# Shaping a nanobody against a MarR family regulator

A glutamate juts from a helix on our target, a negative charge beside a patch of leucines and alanines, with loops and a short strand nearby. The protein is a MarR family transcriptional regulator from Senegalimassilia, possibly just one domain of it, and the binder is a nanobody.

Target sequence: MRKIHESDISLTPTQERLLGYIAAQTTISGAAQATKKELSQLMGCSVKTIDRAITRMSREGLIKVEPCHSENGGQLSNAYSVVNS

Starting nanobody: DVQLVESGGGVVQPGGSLRLSCVASGYTSSIFNIGWYRQAPGKEREKVAHIILNRRTGYADSAKGRFTISRDESKNTVYLQMNSLRPEDTAAYYCRALVAFDFGDYWGQGTLVTVSS

In silico complex, binder last:
């Protein structure tokens, strides 16, 4: 069934991989909790690339982003989850 | 591992319709992107349609307005409804799934679609 209120979307390979990681962690733990630096290392790309991917996927409604305060040395940690409909 | 089995291909006249099915088995709950690609003889494989997170669809320009992708989660099946078929739609059609936890890229064996008078 076609999704209501959403236009067509295509993702880059990096965006697909990041979405896959977040989807897996959403299933396992409810969210992927990570800093952008940790995601950059995991995906093998720059933090700027991670920033752009997160911004786009959030803008397109594929993920939600919740800030987390964590004990990871002051770097901003976020909880990312895929959006259930 | 995920296994994909396509069916529904055949021979049809121009202007006709076909519905392709792709049945997924194995670790299907981890599929986050599933769709259809096609390859005509002598050409590169090209995307036709996909569903992301069982919510967002995307279509190649050549498919927009004629093809509709859908998913029946209870049957682990993805469909491609193909209407207003043209000879240039003649190709092998393949189901493709992207799996979250192993970053796997899985393909079916394909189903042949021939559009000819």
């Amino acid at each position: 069934m076609r999704k209501i209120h959403e236009s067509d979307i295509s993702l880059t390979p990096t965006q697909e991989r990041l979405l896959g990681y977040i989807a897996a962690q959403t299933t396992i733990s409810g969210a992927a909790q990570a800093t952008k630096k940790e995601l950059s290392q995991l995906m093998g790309c720059s933090v700027k690339t991670i920033d752009r991917a997160i911004t786009r996927m959030s803008r397109e409604g594929l993920i939600k982003v919740e800030p987390c305060h964590s004990e990871n040395g002051g770097q901003l940690s976020n909880a990312y989850s895929v959006v259930n409909s | 591992d995920v296994q994909l089995v396509e069916s529904g291909g055949g021979v049809v006249q121009p202007g006709g319709s076909l519905r392709l099915s792709c049945v997924a088995s194995g670790y299907t709950s981890s599929i986050f992107n599933i769709g259809w690609y096609r390859q005509a003889p002598g050409k590169e494989r090209e995307k036709v349609a996909h569903i992301i997170l069982n919510r967002r669809t995307g279509y190649a320009d050549s498919a927009k307005g004629r093809f509709t992708i859908s998913r029946d989660e209870s049957k682990n099946t993805v469909y491609l409804q193909m209407n207003s078929l043209r000879p240039e739609d003649t190709a092998a059609y393949y189901c493709r799934a992207l799996v979250a936890f192993d970053f796997g890229d899985y393909w079916g064996q394909g189903t042949l679609v021939t559009v000819s008078s």

Every structure and outcome here comes from a prediction, not from an experiment. Residues are numbered sequentially along each chain, with no antibody scheme. Substitutions are always in the nanobody, and each variant is compared with the template, the best design so far.

## Arg55 to Val and Ala100 to Ser

In CDR2, Arg55 forms a salt bridge with the target's Glu6, hydrogen-bonds to the Gly61 backbone and touches Ser85. In CDR3, Ala100 rests against the target's Ala23 and Ala24. What happens with valine and serine in their places?

The calculation disfavors the pair and yields no reliable pose. Valine lacks arginine's reach and charge, a plausible cost, though either substitution could be responsible.

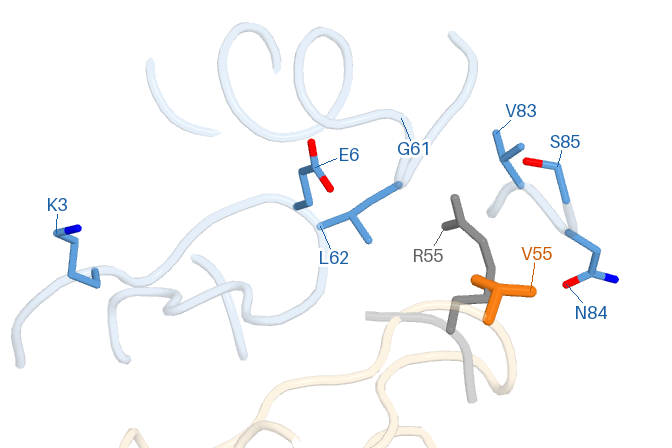
Arg55 to Val near the target's Glu6, Gly61 and Ser85, with the old side chain gray, the new one orange and target residues blue. Throughout, dashed lines are the polar contacts of just the one model drawn; only those that persist from model to model count as bonds in the text.

## Arg55 to Val and Phe103 to Tyr

Suppose the same valine comes with a hydroxyl on Phe103, a CDR3 residue that leans on the target's Tyr21?

This variant is far less likely to bind, by the model, and has no dependable placement. Suspicion falls on the shared valine, but it is never tested alone.

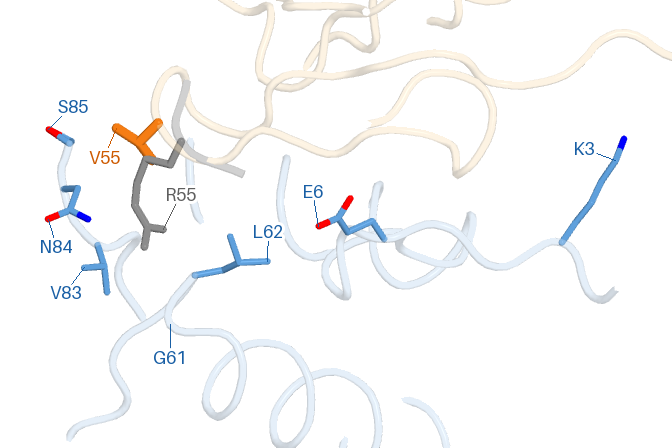
Arg55 to Val, with the target's Glu6, Gly61 and Ser85.

## Phe32 to Ile

Phe32, in CDR1, lies across the target helix at Glu16, Leu19 and Gly20. How does a branched aliphatic side chain compare with the ring?

It is predicted to boost binding, and this variant becomes the template. Ile32 keeps Leu19 and Gly20 but leaves Glu16. Elsewhere, the nanobody's Lys64 gains a salt bridge to the target's Asp8, while its Arg56 loses touch with Leu62. A smaller hydrophobe may let the nanobody settle more comfortably against the helix.

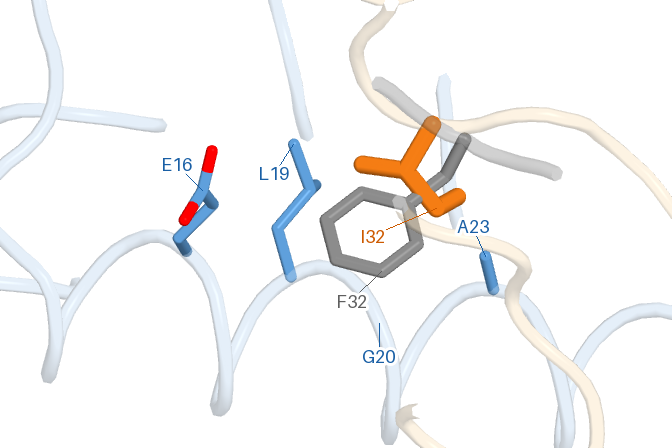
Phe32 to Ile beside the target's Glu16, Leu19 and Gly20.

## Leu53 to Asn

Leu53, in CDR2, nestles against the target's Leu19 and Leu62. What does an amide of similar size do there?

Asparagine is predicted to be strongly deleterious, and no convincing complex emerges. The leucines offer it no side-chain hydrogen bonds, so it probably sheds water for little return.

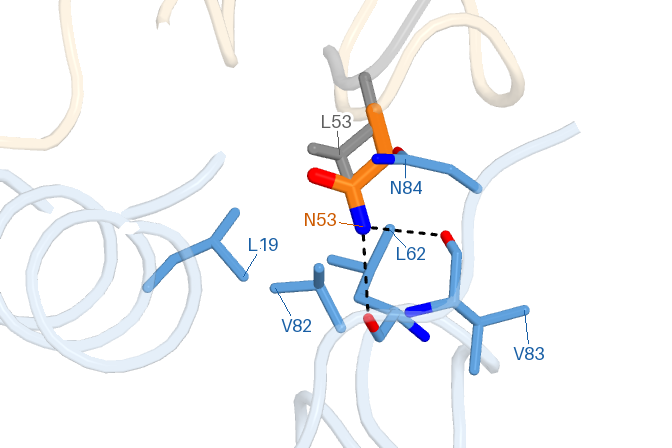
Leu53 to Asn among the target's Leu19, Leu62 and Val82.

## Asn33 to Arg

Asn33, in CDR1, hydrogen-bonds to the target's Glu16. How does a positive charge fare opposite that acid?

The calculation heavily disfavors it and cannot settle on a pose. The charges are complementary, but arginine may be too long for a space that suits a short amide.

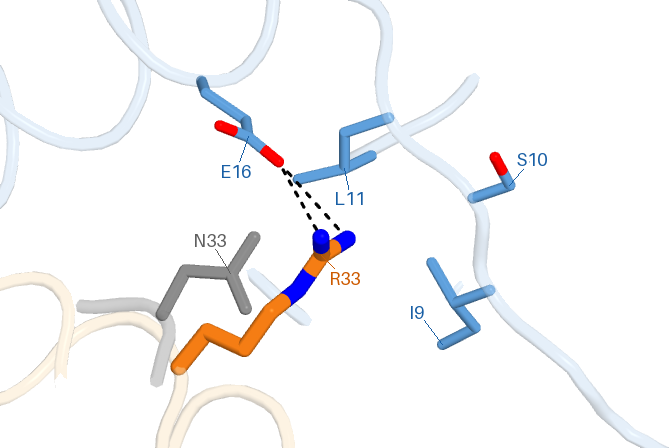
Asn33 to Arg near the target's Leu11 and Glu16.

## Arg55 to Tyr and Leu98 to Arg

In this template, Arg55 hydrogen-bonds to the target's Gly61 backbone and touches Ser85, while Leu98, in CDR3, lies against Glu16. What comes of tyrosine at the first position and arginine at the second?

Together they are predicted to stabilize the complex, and both are carried forward. Tyr55 hydrogen-bonds to the backbones of the target's Gly61 and Val83 and contacts Leu62, Asn84 and Ser85. Arg98 stays against Glu16, without a salt bridge. The nanobody's Arg56 regains Leu62, and its Phe103 leaves Tyr21. Tyrosine's broader footprint and a positive charge near the glutamate could both contribute.

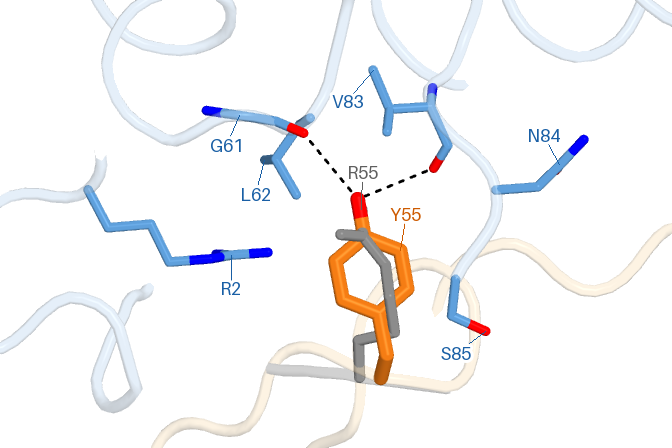
Arg55 to Tyr, with the target's Gly61, Leu62, Val83, Asn84 and Ser85.

## Leu53 to Asn, alongside Tyr55

Leu53 now touches the target's Val82 as well as Leu19 and Leu62. Does asparagine behave differently in this setting?

No: it is again predicted to diminish binding sharply, leaving no trustworthy pose. The same result in two templates suggests that this patch needs a nonpolar partner.

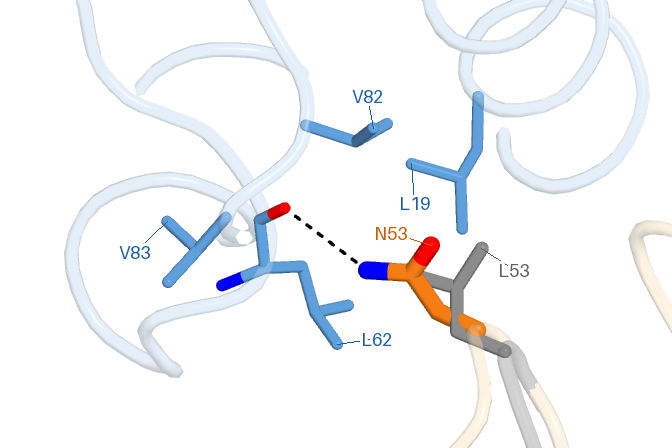
Leu53 to Asn facing the target's Leu19, Leu62 and Val82.

## Ile32 to Phe and Tyr55 to Arg

Ile32 contacts the target's Leu19 and Gly20, and Tyr55 spans Gly61, Leu62 and Val83 through Ser85. What if both revert while Arg98 stays?

The model finds this variant less likely to bind. Phe32 recovers Glu16, and Arg55 keeps the backbone hydrogen bonds to Gly61 and Val83 but loses Leu62 and Asn84. Tyrosine's ring may therefore add useful packing, although phenylalanine, already the less favored residue at 32, could explain the drop itself.

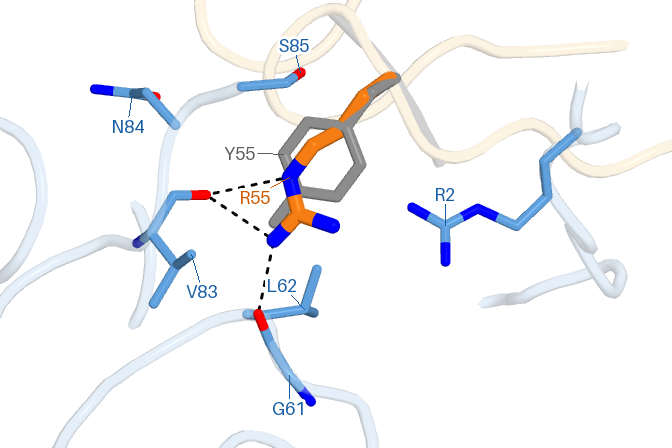
Tyr55 to Arg near the target's Gly61, Leu62, Val83 and Ser85.

## Arg56 to Asn and Arg98 to Leu

Arg56, in CDR2, lies along the target's Ile9 and Leu62 and holds Glu60 by both a salt bridge and a backbone hydrogen bond. Arg98 touches Glu16. What is the effect of making both neutral?

The change is predicted to destabilize the complex severely, and the nanobody finds no clear position. Earlier templates docked with Leu98, so Arg56 is the likelier loss: asparagine supplies neither its length nor its charge.

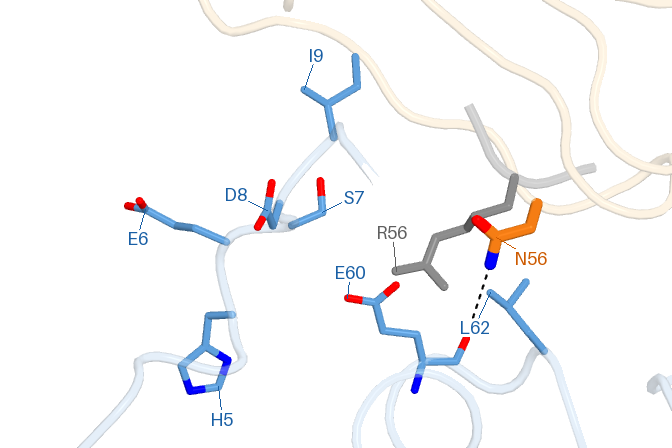
Arg56 to Asn, with the target's Ile9, Glu60 and Leu62.

## Tyr59 to Arg and Ala100 to Ser

Tyr59, in CDR2, makes a backbone hydrogen bond with the target's Asp8, and Ala100 sits against Ala23 and Ala24. How do arginine and serine do here?

The calculation favors them, making this the new template. Arg59 lies against Asp8 and forms a salt bridge with it, while Ser100 adds Gly20 to the alanine contacts. Charge pairing is an appealing explanation, and serine seems small enough for this flat stretch of helix, but their shares cannot be separated.

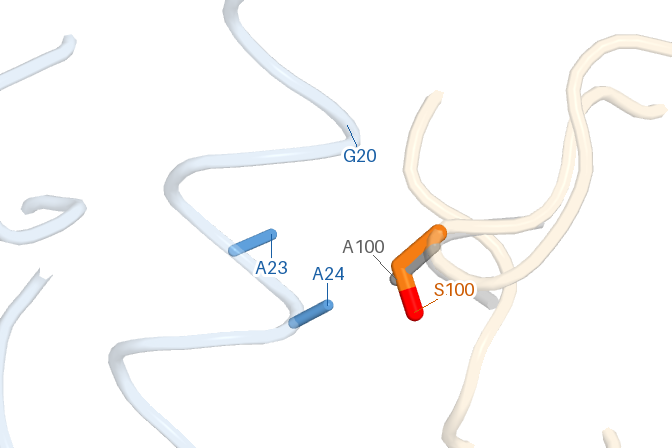
Ala100 to Ser against the target's Gly20, Ala23 and Ala24.

## His50 to Leu and Arg59 to Lys

His50, in CDR2, hydrogen-bonds to the backbone of the target's Ile9 and touches Ser10, while Arg59 pairs with Asp8. What do leucine and lysine make of this loop?

They are predicted to be highly deleterious, with no credible pose. Lysine keeps the charge, whereas leucine's side chain cannot hydrogen-bond, so losing the histidine may matter more.

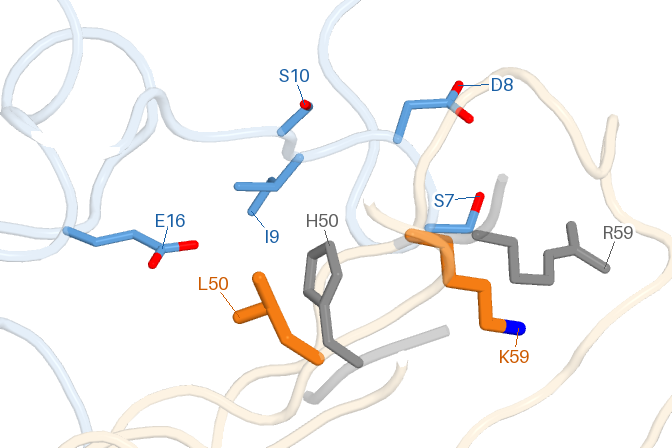
His50 to Leu and Arg59 to Lys along the target's Asp8, Ile9 and Ser10.

## Leu53 to Arg

Leu53 still meets the target's Leu19, Leu62 and Val82. How does a long, charged side chain suit that spot?

By the model, the variant is much less likely to bind, and its placement is uncertain. Like asparagine, arginine presumably brings a polar group into a greasy patch, here with extra bulk.

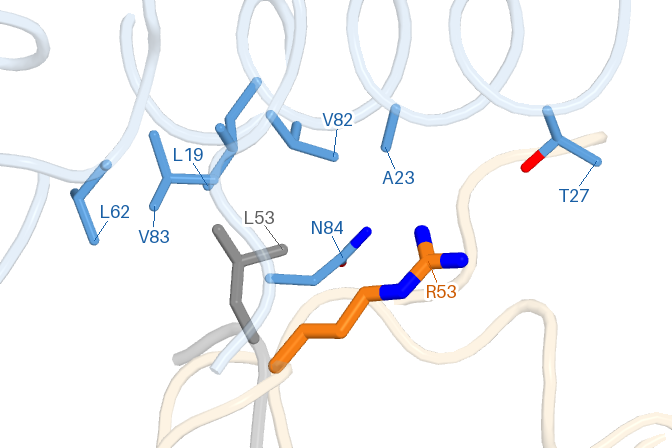
Leu53 to Arg, laid onto the template's pose near the target's Leu19, Leu62 and Val82.

## Ile52 to Gly

Ile52, in CDR2, fits against the target's Leu11 and Leu62. What follows from removing its side chain?

Predicted binding falls steeply, and no firm pose remains. Glycine probably leaves a hydrophobic gap and may also loosen the loop.

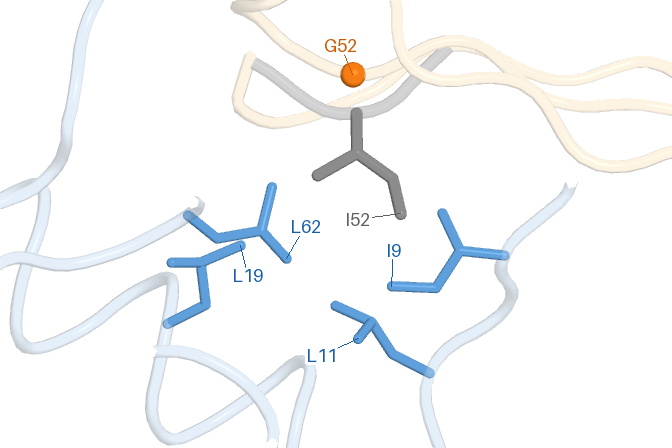
Ile52 to Gly, overlaid on the template's pose beside the target's Leu11 and Leu62.

## Asn33 to Leu and Arg56 to Asn

Asn33 hydrogen-bonds to the target's Glu16, and Arg56 now reaches the Ser7 backbone as well as Ile9, Glu60 and Leu62. Where does replacing them with leucine and asparagine lead?

The pair is strongly disfavored by the calculation, which gives no reliable complex. Each substitution removes a partner for a target glutamate, and either might be enough.

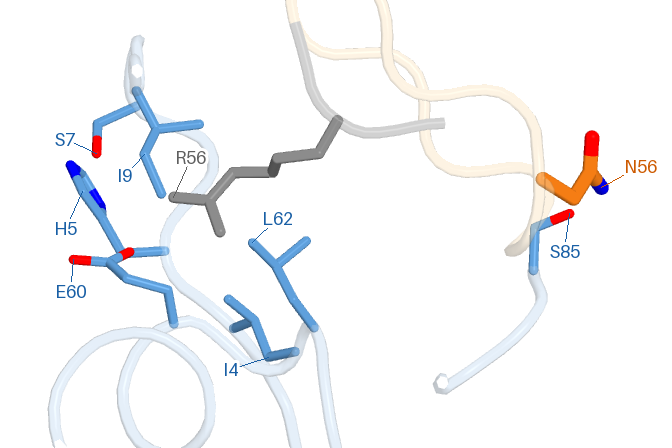
Arg56 to Asn, placed on the template's pose with the target's Ser7, Ile9, Glu60 and Leu62.

## Tyr55 to Phe and Ser100 to Ala

Tyr55 hydrogen-bonds to the target's Gly61 and Val83 backbones amid wider packing, and Ser100 touches Gly20, Ala23 and Ala24. What difference do their two hydroxyls make?

Removing them is predicted to diminish binding. Phe55 retains only a contact with Val83, and Ala100 loses Gly20. The tyrosine hydroxyl may anchor its ring against the target, though the serine could matter too.

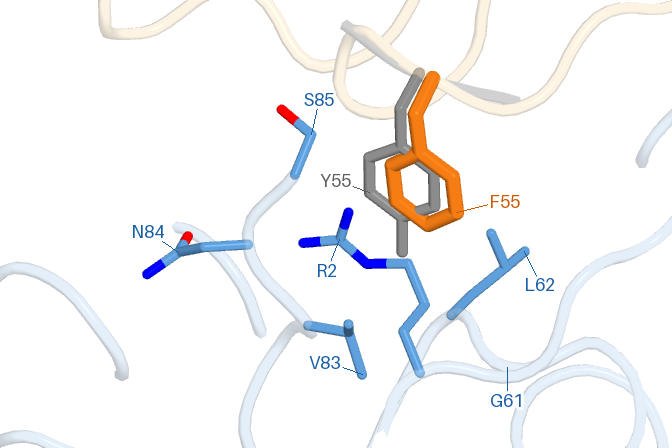
Tyr55 to Phe near the target's Gly61, Leu62 and Val83.

## Asn33 to Tyr and Gly58 to Val

Asn33 has its hydrogen bond to the target's Glu16, while Gly58, in CDR2, only grazes Asp8 and Ile9. What happens when both grow?

The complex is predicted to be greatly destabilized, with no well-defined pose. Tyrosine may crowd the glutamate, or valine may obstruct the neighboring Thr57, whose backbone hydrogen-bonds to that of the target's Ile9.

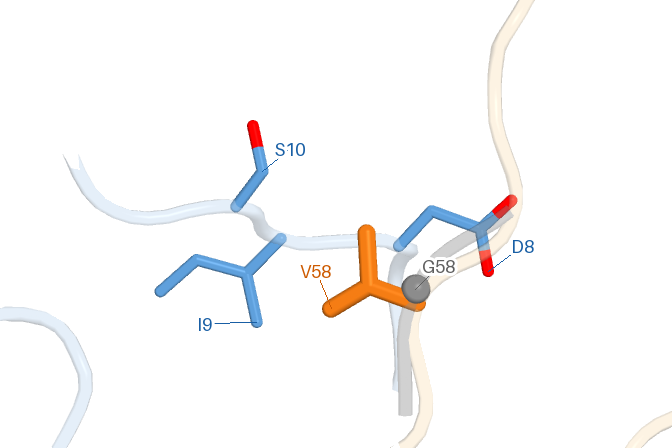
Gly58 to Val, laid onto the template's pose next to the target's Asp8, Ile9 and Ser10.

## What this target wants

The best design overall carries Phe32 to Ile, Arg55 to Tyr, Tyr59 to Arg, Leu98 to Arg and Ala100 to Ser. The calculation favors it by a wide margin over the start, with moderate confidence in its interface.

Final nanobody: DVQLVESGGGVVQPGGSLRLSCVASGYTSSIINIGWYRQAPGKEREKVAHIILNYRTGRADSAKGRFTISRDESKNTVYLQMNSLRPEDTAAYYCRARVSFDFGDYWGQGTLVTVSS

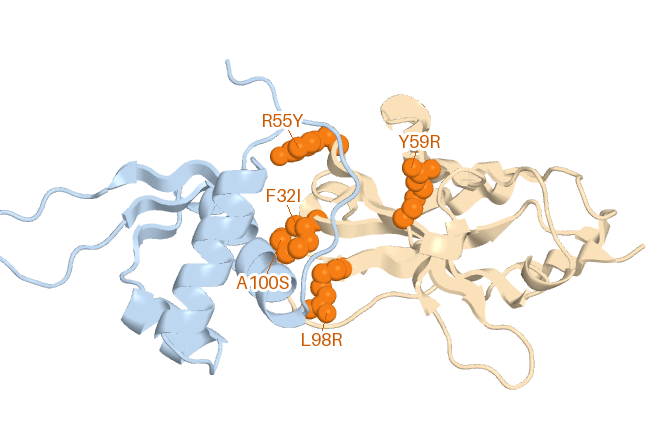
The final complex, with the target pale blue, the nanobody pale orange and side chains that differ from the start as orange spheres.

The predictions favor a hydrophobic center, with the nanobody's Ile32, Ile52 and Leu53 covering the target's Leu11, Leu19, Leu62 and Val82. Around it, they favor arginines facing the target's acids: Arg56 at Glu60, Arg59 at Asp8, and Arg98 near Glu16, which also forms a salt bridge with the nanobody's Arg96.

The modelled interface also uses the target's exposed backbone, with His50 and Thr57 bonding to Ile9, and Tyr55 to Gly61 and Val83. Compact polar residues appear to suit the helix, with Asn33 at Glu16 and Ser100 over Gly20, Ala23 and Ala24.

Variants tested singly argue against polar or charged residues at 53, glycine at 52, and arginine at 33, even opposite an acid. With less certainty, because they come from paired substitutions, the predictions also discourage shortening Arg56, putting leucine or tyrosine at 33, and giving up side-chain hydrogen bonding at 50 or 55.